# Fitting a nanobody to a mixed surface on PtsN

How do you cover a greasy patch that has charges along its edges? That is the problem posed by this site on PtsN, the phosphotransferase IIA-like nitrogen-regulatory protein from Undibacterium. Leucines and alanines lie beside aspartates and a glutamine, and any polar group that a binder buries must give up its water.

Here is the target: MNSFSKYLYPENILLNLCVEDKTQALVHIAALLEKQHQIDRGLIWGSLCAREKLGSTALGKGVALPHAQISALHHPMMVYASLATPIDFDSPDGLLVTELFVLLFPKERMDEHLQLLADVAGFVCDLPSRKRLCAAKDIESVLENFASWSIAPVST

And here is the starting nanobody: QVQLVESGGGLVQAGGSLRLSCAVSGRTSSIGVMGWFRQAPGKEREFVATIIVVANILLYADSVKGRFTISRDTAKNMVFLQMNSLKIEDTALYYCAVQLKTRYPPGSLSENINYWGQGTQVTVSS

This is the structural model for those sequences.
Amino acid sequence: MNSFSKYLYPENILLNLCVEDKTQALVHIAALLEKQHQIDRGLIWGSLCAREKLGSTALGKGVALPHAQISALHHPMMVYASLATPIDFDSPDGLLVTELFVLLFPKERMDEHLQLLADVAGFVCDLPSRKRLCAAKDIESVLENFASWSIAPVST
Amino acid sequence: QVQLVESGGGLVQAGGSLRLSCAVSGRTSSIGVMGWFRQAPGKEREFVATIIVVANILLYADSVKGRFTISRDTAKNMVFLQMNSLKIEDTALYYCAVQLKTRYPPGSLSENINYWGQGTQVTVSS
């Protein structure tokens, strides 16, 4: 089992999320996390927006990996969202985004959380894994695709 | 395998700037993470800045955000650390570091580094 799938809770999976732009997407995610996990939404939204201002977290090919350190967290937390309609995320390849992978981590033990972000980035950029995930129709299938990610892809 | 050679360290007054360079050679296509760590006397080696290569994500330790900038020149296989507004507490031996694209092992980024440079000394005086 990989190191990150345990941080994606079923309540943090949003399928066919209807939002019009990046701001609405991030606001919705912050509200979700406040409702489900009692983390102040202003802290989450503010931290994610501050990270976006340093440069888009879109990775190209329809995916973004918003991420931020959240002082109120004691462990990493993930959100997965598939979007009902693609949105502009200032992607480096000019394409609209259809999937969001959000990774939040505590401020402590930055070195450990950097490794986690590197591993998640590898997963998100793996095209076969994304194809399976885009085909997922329910929360259980999303969780299976995250959990089934094999140890580090073969590099080329 | 990958070889790393740092340069650009030296003595600088507080508030000054230095630019560290790391020449990267060998099988560079296998690199997953590259960056800079530092070790002050009597302290453990700590993370400074990194590039997650596949996603081009740049990350910084809180103590250096806004003052240090990591960058790379892929054509010349170089990694740089621009250090501005240097403080006495930035005094340390600075290491270039590389993690290969590998299986995800448990542990921290520093524990999973495959190759370390020899280090270049940065000394900040008052």

Numbering runs sequentially along each chain, without an antibody scheme. At the start, the binder's CDR2 covers target Leu114, Leu117, Ala118 and Ala121, while CDR3 hydrogen bonds to target Asp111 and Gln115. All structures and outcomes here are computed predictions, untested by experiment. A script picks the substitutions, and each candidate is built on and compared with the best design so far, which we call the reference.

## Gly32Arg + Val54Pro

We begin with Gly32Arg + Val54Pro, and predicted affinity is lower. In CDR1, the arginine gains contact with target Ala118 and a salt bridge to Asp119. In CDR2, the proline gives up the valine's hold on target Ala121 and Cys125. The lost packing may outweigh the new charge pair, and the starting design remains the reference.

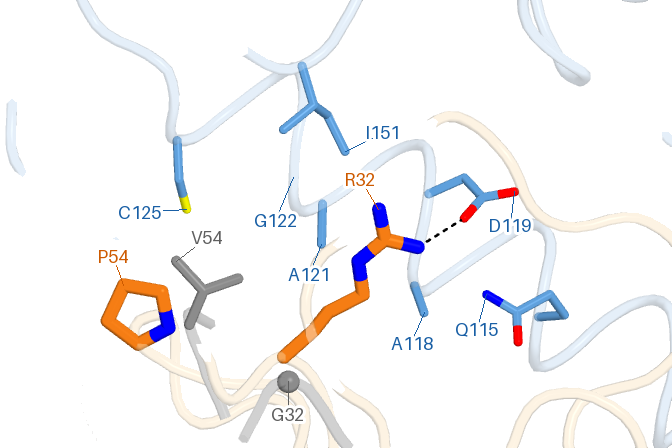
Gly32Arg + Val54Pro near target Asp119, Ala121 and Cys125, with old side chains gray, new ones orange and target residues blue. Throughout, dashed lines are the polar contacts of just the one model drawn; the text follows the consensus of the predictions, so the two can differ.

## Tyr104Thr

Tyr104Thr, in CDR3, leaves predicted affinity about the same. The tyrosine rests against target Asp119, whereas the smaller threonine meets Asn2 at the target's amino terminus. It looks like an even trade, and we keep the reference.

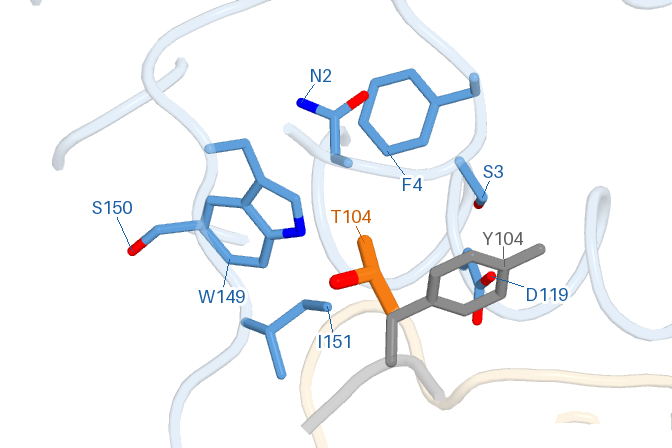
Tyr104Thr with target Asn2, Asp119 and Trp149.

## Tyr104Asn

At the same position, Tyr104Asn is computed to be favorable. Asparagine also trades target Asp119 for Asn2, so that exchange cannot explain why it differs from threonine. Here, though, the neighboring binder Arg103 gains contact with target Trp149, which suggests a better seated loop. This candidate becomes the reference.

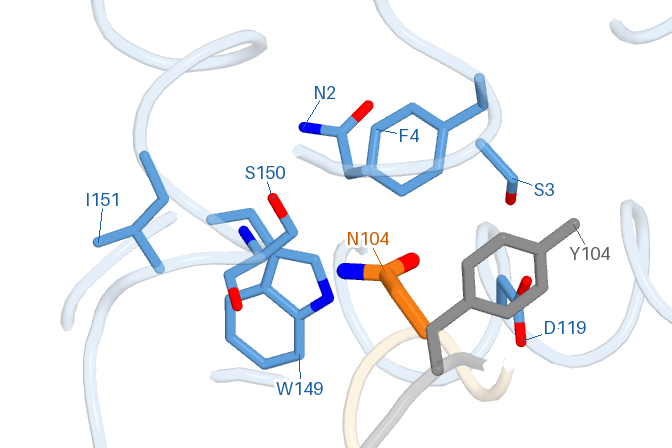
Tyr104Asn beside target Asn2, Asp119 and Trp149.

## Leu109Arg + Asn112Ser

With Leu109Arg + Asn112Ser, both in CDR3, predicted affinity is much lower. Binder Leu109 lies against target Leu114 and Gln115 and hydrogen bonds through its backbone to Asp111, while arginine finds no lasting partner. The serine loses the asparagine's hydrogen bond to target Gln115. The binder also shifts, and its Ser108 and Arg103 lose contacts. Either substitution could be unseating the loop, and neither is kept.

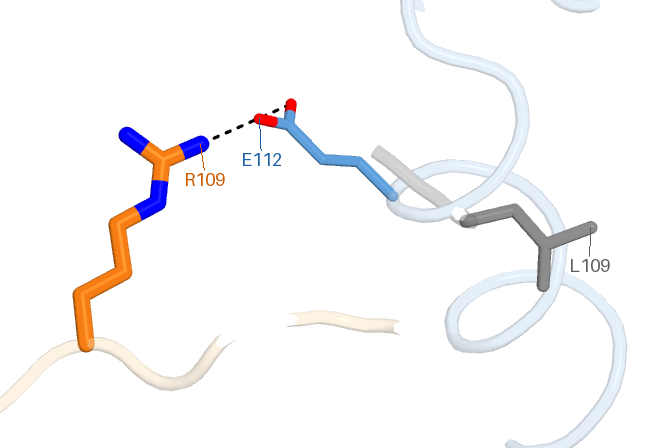
Leu109Arg near target Glu112, with the old binder overlaid on the new pose.

## Pro105Leu + Leu109Tyr

The CDR3 pair Pro105Leu + Leu109Tyr is computed to be unfavorable. Binder position 105 touches target Gln115 either way. The tyrosine keeps target Leu114 and the backbone-to-backbone bond with Asp111, but loses Gln115 and the other backbone hydrogen bond to Asp111. Binder Arg103 also leaves target Ala152. Perhaps the larger ring fits less well, or the loop misses its proline. The reference stands.

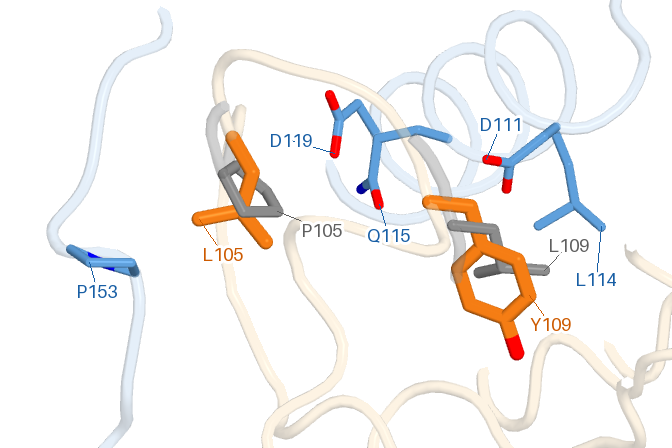
Pro105Leu + Leu109Tyr around target Asp111, Leu114 and Gln115.

## Gln99Phe + Thr102Ile

Predicted affinity is higher with Gln99Phe + Thr102Ile, again in CDR3. The glutamine's hydrogen bond to target Gln115 gives way to a ring lying against Asp111 and Leu114. Binder position 102 has no stable contact before or after.

Notice that the whole pose moves. Binder Val33 and framework Phe37 now reach target Leu114, and Phe37 meets Asp111 too. In exchange, the contacts with target Trp149 and Asn2 disappear, as does the hydrogen bond from binder Ser108 to target Asp111. Fuller burial of Leu114 plausibly pays for this, though the substitutions are not separated here. Both enter the reference.

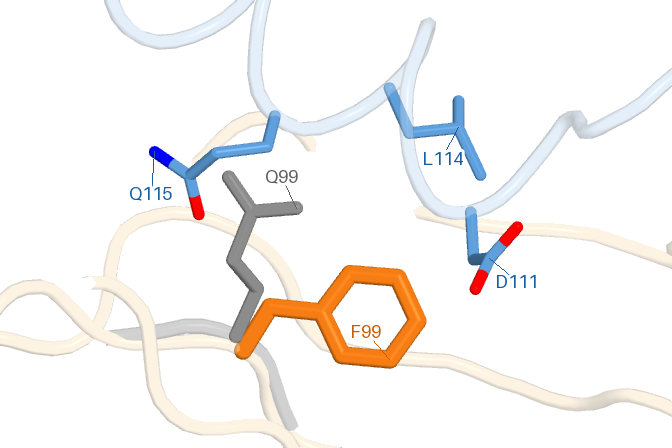
Gln99Phe with target Asp111, Leu114 and Gln115, the old binder superimposed on the new pose.

## Leu59Lys + Lys101Arg

Leu59Lys + Lys101Arg is computed to be strongly unfavorable. In the reference, the binder's CDR2 Leu59 nestles against target His67, Leu114 and Leu117, and its CDR3 Lys101 forms a salt bridge with target Asp119. The candidate cannot be placed reliably, so we have no new contacts to read. A charge pushed among leucines is the likelier culprit, and we discard the pair.

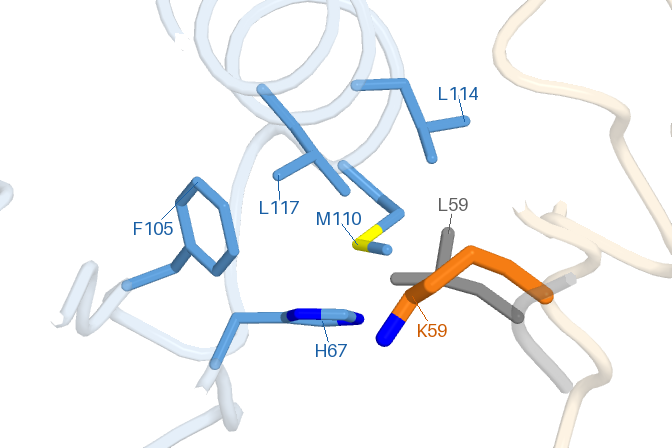
Leu59Lys with target His67, Leu114 and Leu117.

## Ile57Met + Leu59Phe

For Ile57Met + Leu59Phe, in CDR2, predicted affinity is far lower. Binder position 57 moves from the target's Leu59 to its Leu65 and His67. The phenylalanine reaches out to target Gln69, Phe105 and Met110 but leaves Leu114. Binder Ile52 loses that leucine too, and binder Phe99 loses target Asp111. A wider reach apparently fails to make up for a disturbed center, so the reference holds.

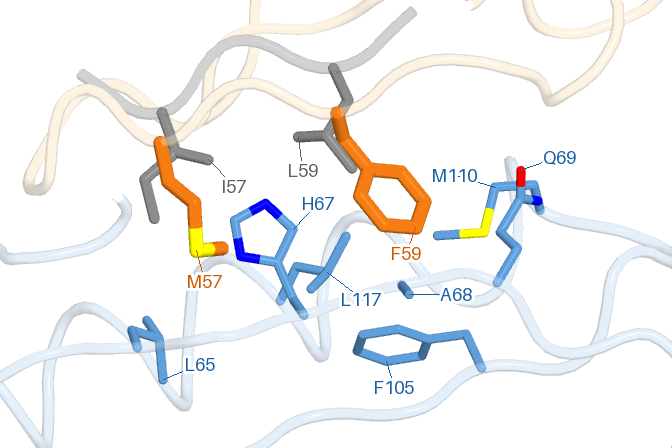
Ile57Met + Leu59Phe among target Leu65, His67, Phe105 and Met110.

## Phe99Ile

Phe99Ile on its own gives much lower predicted affinity. Where the ring presses on target Asp111 and Leu114, isoleucine only grazes Asp111 and Gln115. Being hydrophobic is evidently not enough, and the position seems to need the ring's length and flat face. Phenylalanine stays.

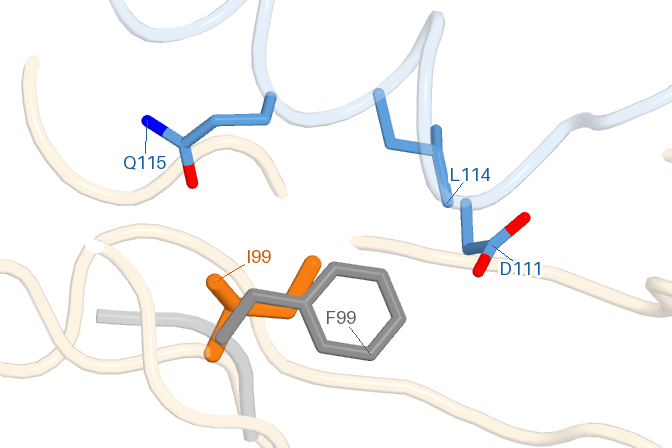
Phe99Ile beside target Asp111, Leu114 and Gln115.

## Ala55Pro

In CDR2, Ala55Pro is computed to be very unfavorable. Both residues touch the target's Leu59, but binder Val54 next door loses target Ala121. New contacts from binder Phe99 and Asn112 to target Gln115 do not compensate. Proline restricts the backbone and may bend this turn out of shape, so we retain alanine.

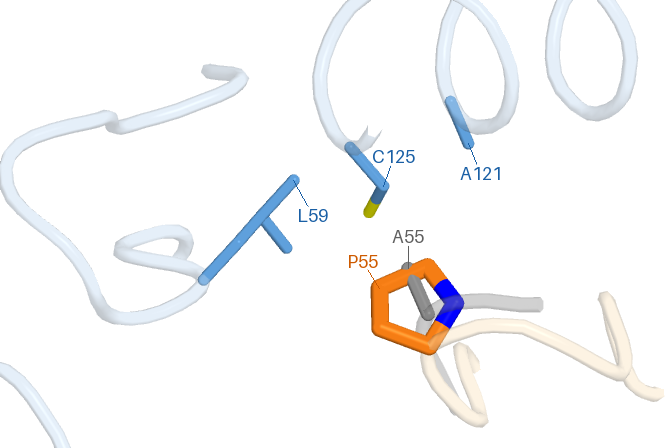
Ala55Pro with target Leu59, Ala121 and Cys125.

## Phe99Gln + Asn104Phe

Now take Phe99Gln + Asn104Phe, whose predicted affinity is far lower. Glutamine recovers its hydrogen bond to target Gln115, and binder position 104, previously free, spreads over target Met1, Asn2, Trp149 and Ser150. The pose shifts, restoring the bond from binder Ser108 to target Asp111 but pulling binder Val33 and Phe37 off target Leu114. This fits the idea that covering that leucine is worth more than these polar contacts. We keep neither substitution.

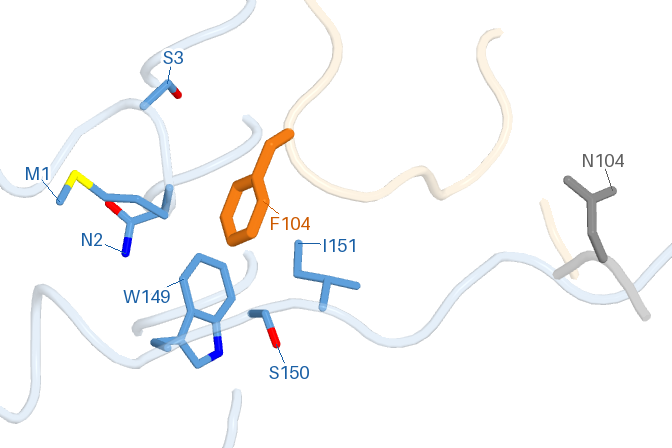
Asn104Phe near target Met1, Asn2, Trp149 and Ser150, with the old binder overlaid on the new pose.

## Gly32Lys + Ala55Leu

The computed effect of Gly32Lys + Ala55Leu is strongly unfavorable. Lysine, like glycine, only skims target Ala118. Leucine keeps the target's Leu59 and adds Cys125, while CDR3 gains hydrogen bonds to target Gln115. These contacts do not explain the drop. The reference is unchanged.

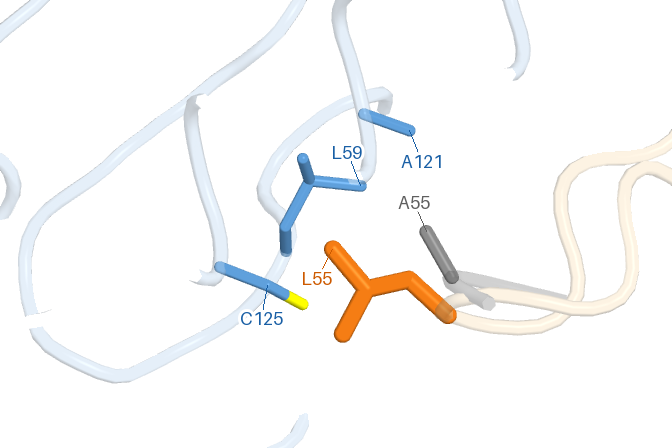
Ala55Leu beside target Leu59, Ala121 and Cys125.

## Arg103Lys + Pro106Glu

Arg103Lys + Pro106Glu is computed to be roughly neutral. The CDR3 arginine runs along target Ile151, Ala152 and Pro153, and lysine keeps only Pro153. Binder position 106 has no lasting contact in either form. This edge of the interface seems tolerant, but the pair is not carried forward.

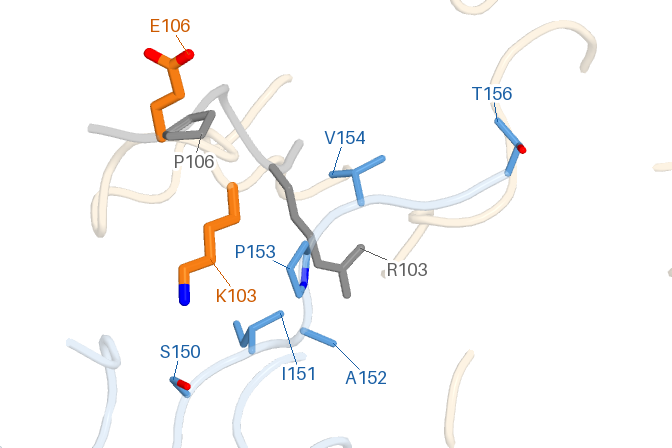
Arg103Lys + Pro106Glu along target Ile151, Ala152 and Pro153.

## Thr50Phe

Predicted affinity is much lower after Thr50Phe in CDR2. Both side chains touch target Leu114, so the ring gains no new partner, and binder Leu59 loses target His67. Crowding is a reasonable guess, since a space that suits threonine may not hold a benzene ring. Threonine remains.

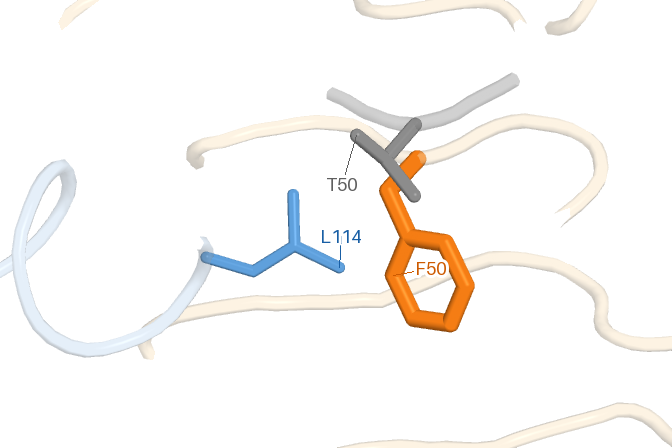
Thr50Phe next to target Leu114.

## Leu100Ile + Asn104Leu

Leu100Ile + Asn104Leu, in CDR3, is computed to be favorable. The side chains themselves do little: position 100 still just brushes target Gln115, and the new leucine lightly touches target Val154 and Thr156, where asparagine has no partner. However, binder Arg103 gains a backbone-to-backbone hydrogen bond with target Val154, so the benefit may come through loop shape. Binder Leu59 loses target His67 here as well, suggesting that contact is dispensable. Both substitutions join the reference, and they share the credit.

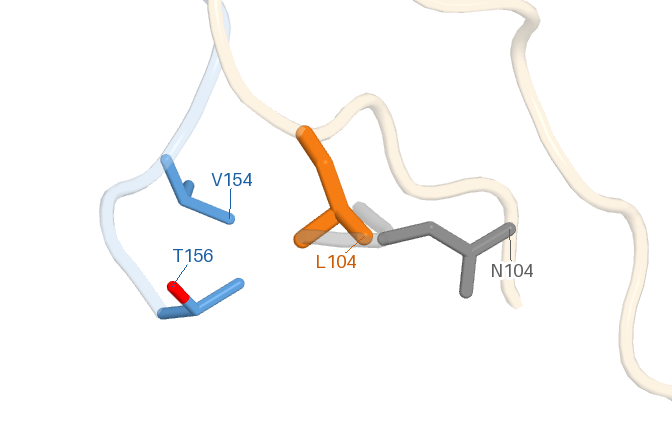
Asn104Leu with target Val154 and Thr156.

## Leu59Gly + Ser110Gly

With Leu59Gly + Ser110Gly, we get far lower predicted affinity and no trustworthy placement of the binder. In the reference, binder Leu59 covers target Leu114 and Leu117, while Ser110 in CDR3 has no stable contact. Stripping away the leucine probably leaves a hole, although added flexibility from either glycine could contribute. We set the pair aside.

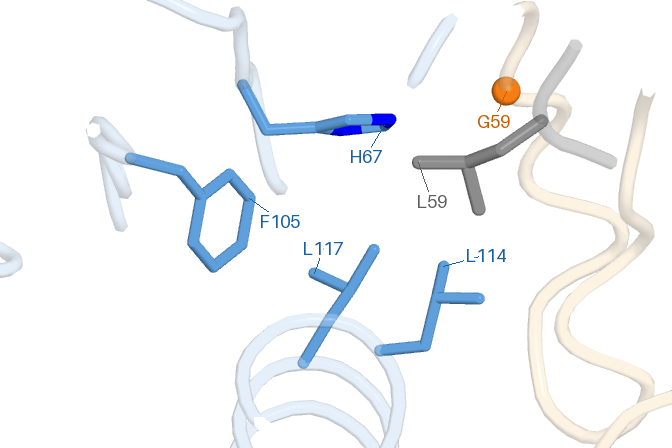
Leu59Gly with target His67, Phe105, Leu114 and Leu117.

## Lys101Arg + Ile102Thr

Lys101Arg + Ile102Thr lowers predicted affinity. Arginine preserves the salt bridge to target Asp119 and the contact with Ile151, but not the lysine's contact with Gln115. Binder position 102 swaps a glancing touch on target Ile151 for one on Val154, and binder Arg103 loses its hydrogen bond to target Ser150. Conserving charge, it seems, does not guarantee the loop's fit, though either substitution may be responsible. The reference stays.

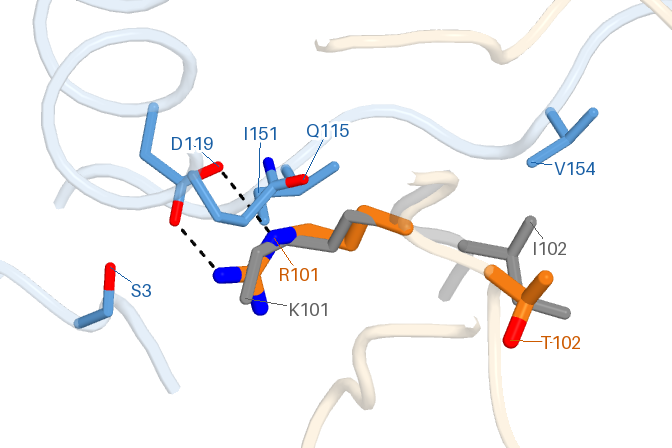
Lys101Arg + Ile102Thr near target Gln115, Asp119, Ile151 and Val154.

## Leu104Val + Pro106Gly

Predicted affinity is essentially unchanged by Leu104Val + Pro106Gly. Valine brushes target Pro153 in place of Val154 and Thr156, and binder position 106 still has no steady partner. Binder Arg103 again loses its bond to target Ser150, so that bond alone appears to matter little. We keep the reference.

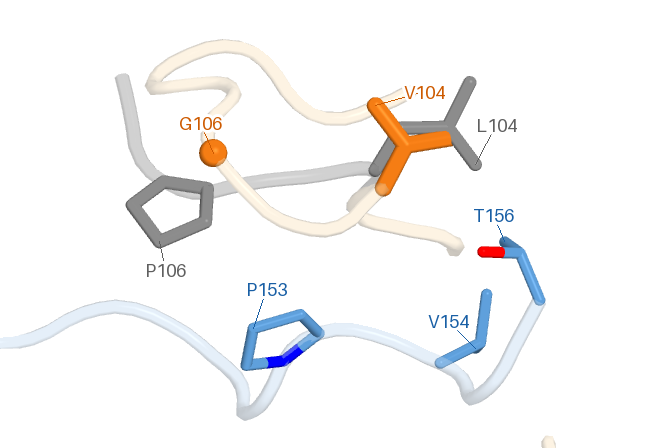
Leu104Val + Pro106Gly near target Pro153, Val154 and Thr156.

## Gln99Phe + Leu100Ile + Thr102Ile + Tyr104Leu

The best design overall carries Gln99Phe + Leu100Ile + Thr102Ile + Tyr104Leu, all in CDR3. Its predicted affinity is much higher than that of the start, and its interface is modelled with confidence.

Here is its sequence: QVQLVESGGGLVQAGGSLRLSCAVSGRTSSIGVMGWFRQAPGKEREFVATIIVVANILLYADSVKGRFTISRDTAKNMVFLQMNSLKIEDTALYYCAVFIKIRLPPGSLSENINYWGQGTQVTVSS

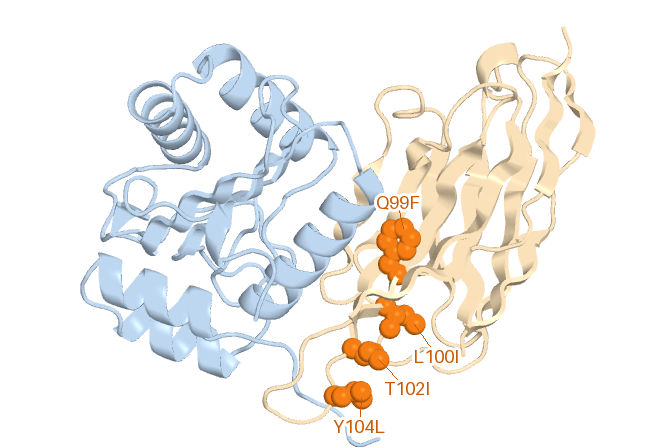
The whole final complex, with the target pale blue, the binder pale orange and side chains that differ from the start as orange spheres.

So what does this target want? Above all, the predictions favor a snug, largely nonpolar cover for target Leu114, supplied by binder Val33, Phe37, Phe47, Thr50, Ile52 and Leu59. They favor phenylalanine over glutamine or isoleucine at binder position 99, where the ring ends up against target Asp111. In CDR2 they favor the existing small and medium side chains, with Val54 on target Ala121, Gly122 and Cys125, and Ala55 and Ile57 on the target's Leu59.

Around that center, the modelled design answers charge with charge: binder Lys101 pairs with target Asp119, and binder Asp62, which is never varied, with target Lys107. Binder Arg103 follows the target's carboxy-terminal tail and bonds to its backbone, while the side chains at binder positions 103, 104 and 106 allow some latitude.

The candidates that the predictions disfavor, often with paired substitutions, put charge, glycine or a ring at binder position 59, proline at 54 or 55, or extra bulk at 50 or 55. Several of them gain contacts and still have lower predicted affinity. What the predictions favor here is a close fit over the hydrophobic center, with polar partners at its rim.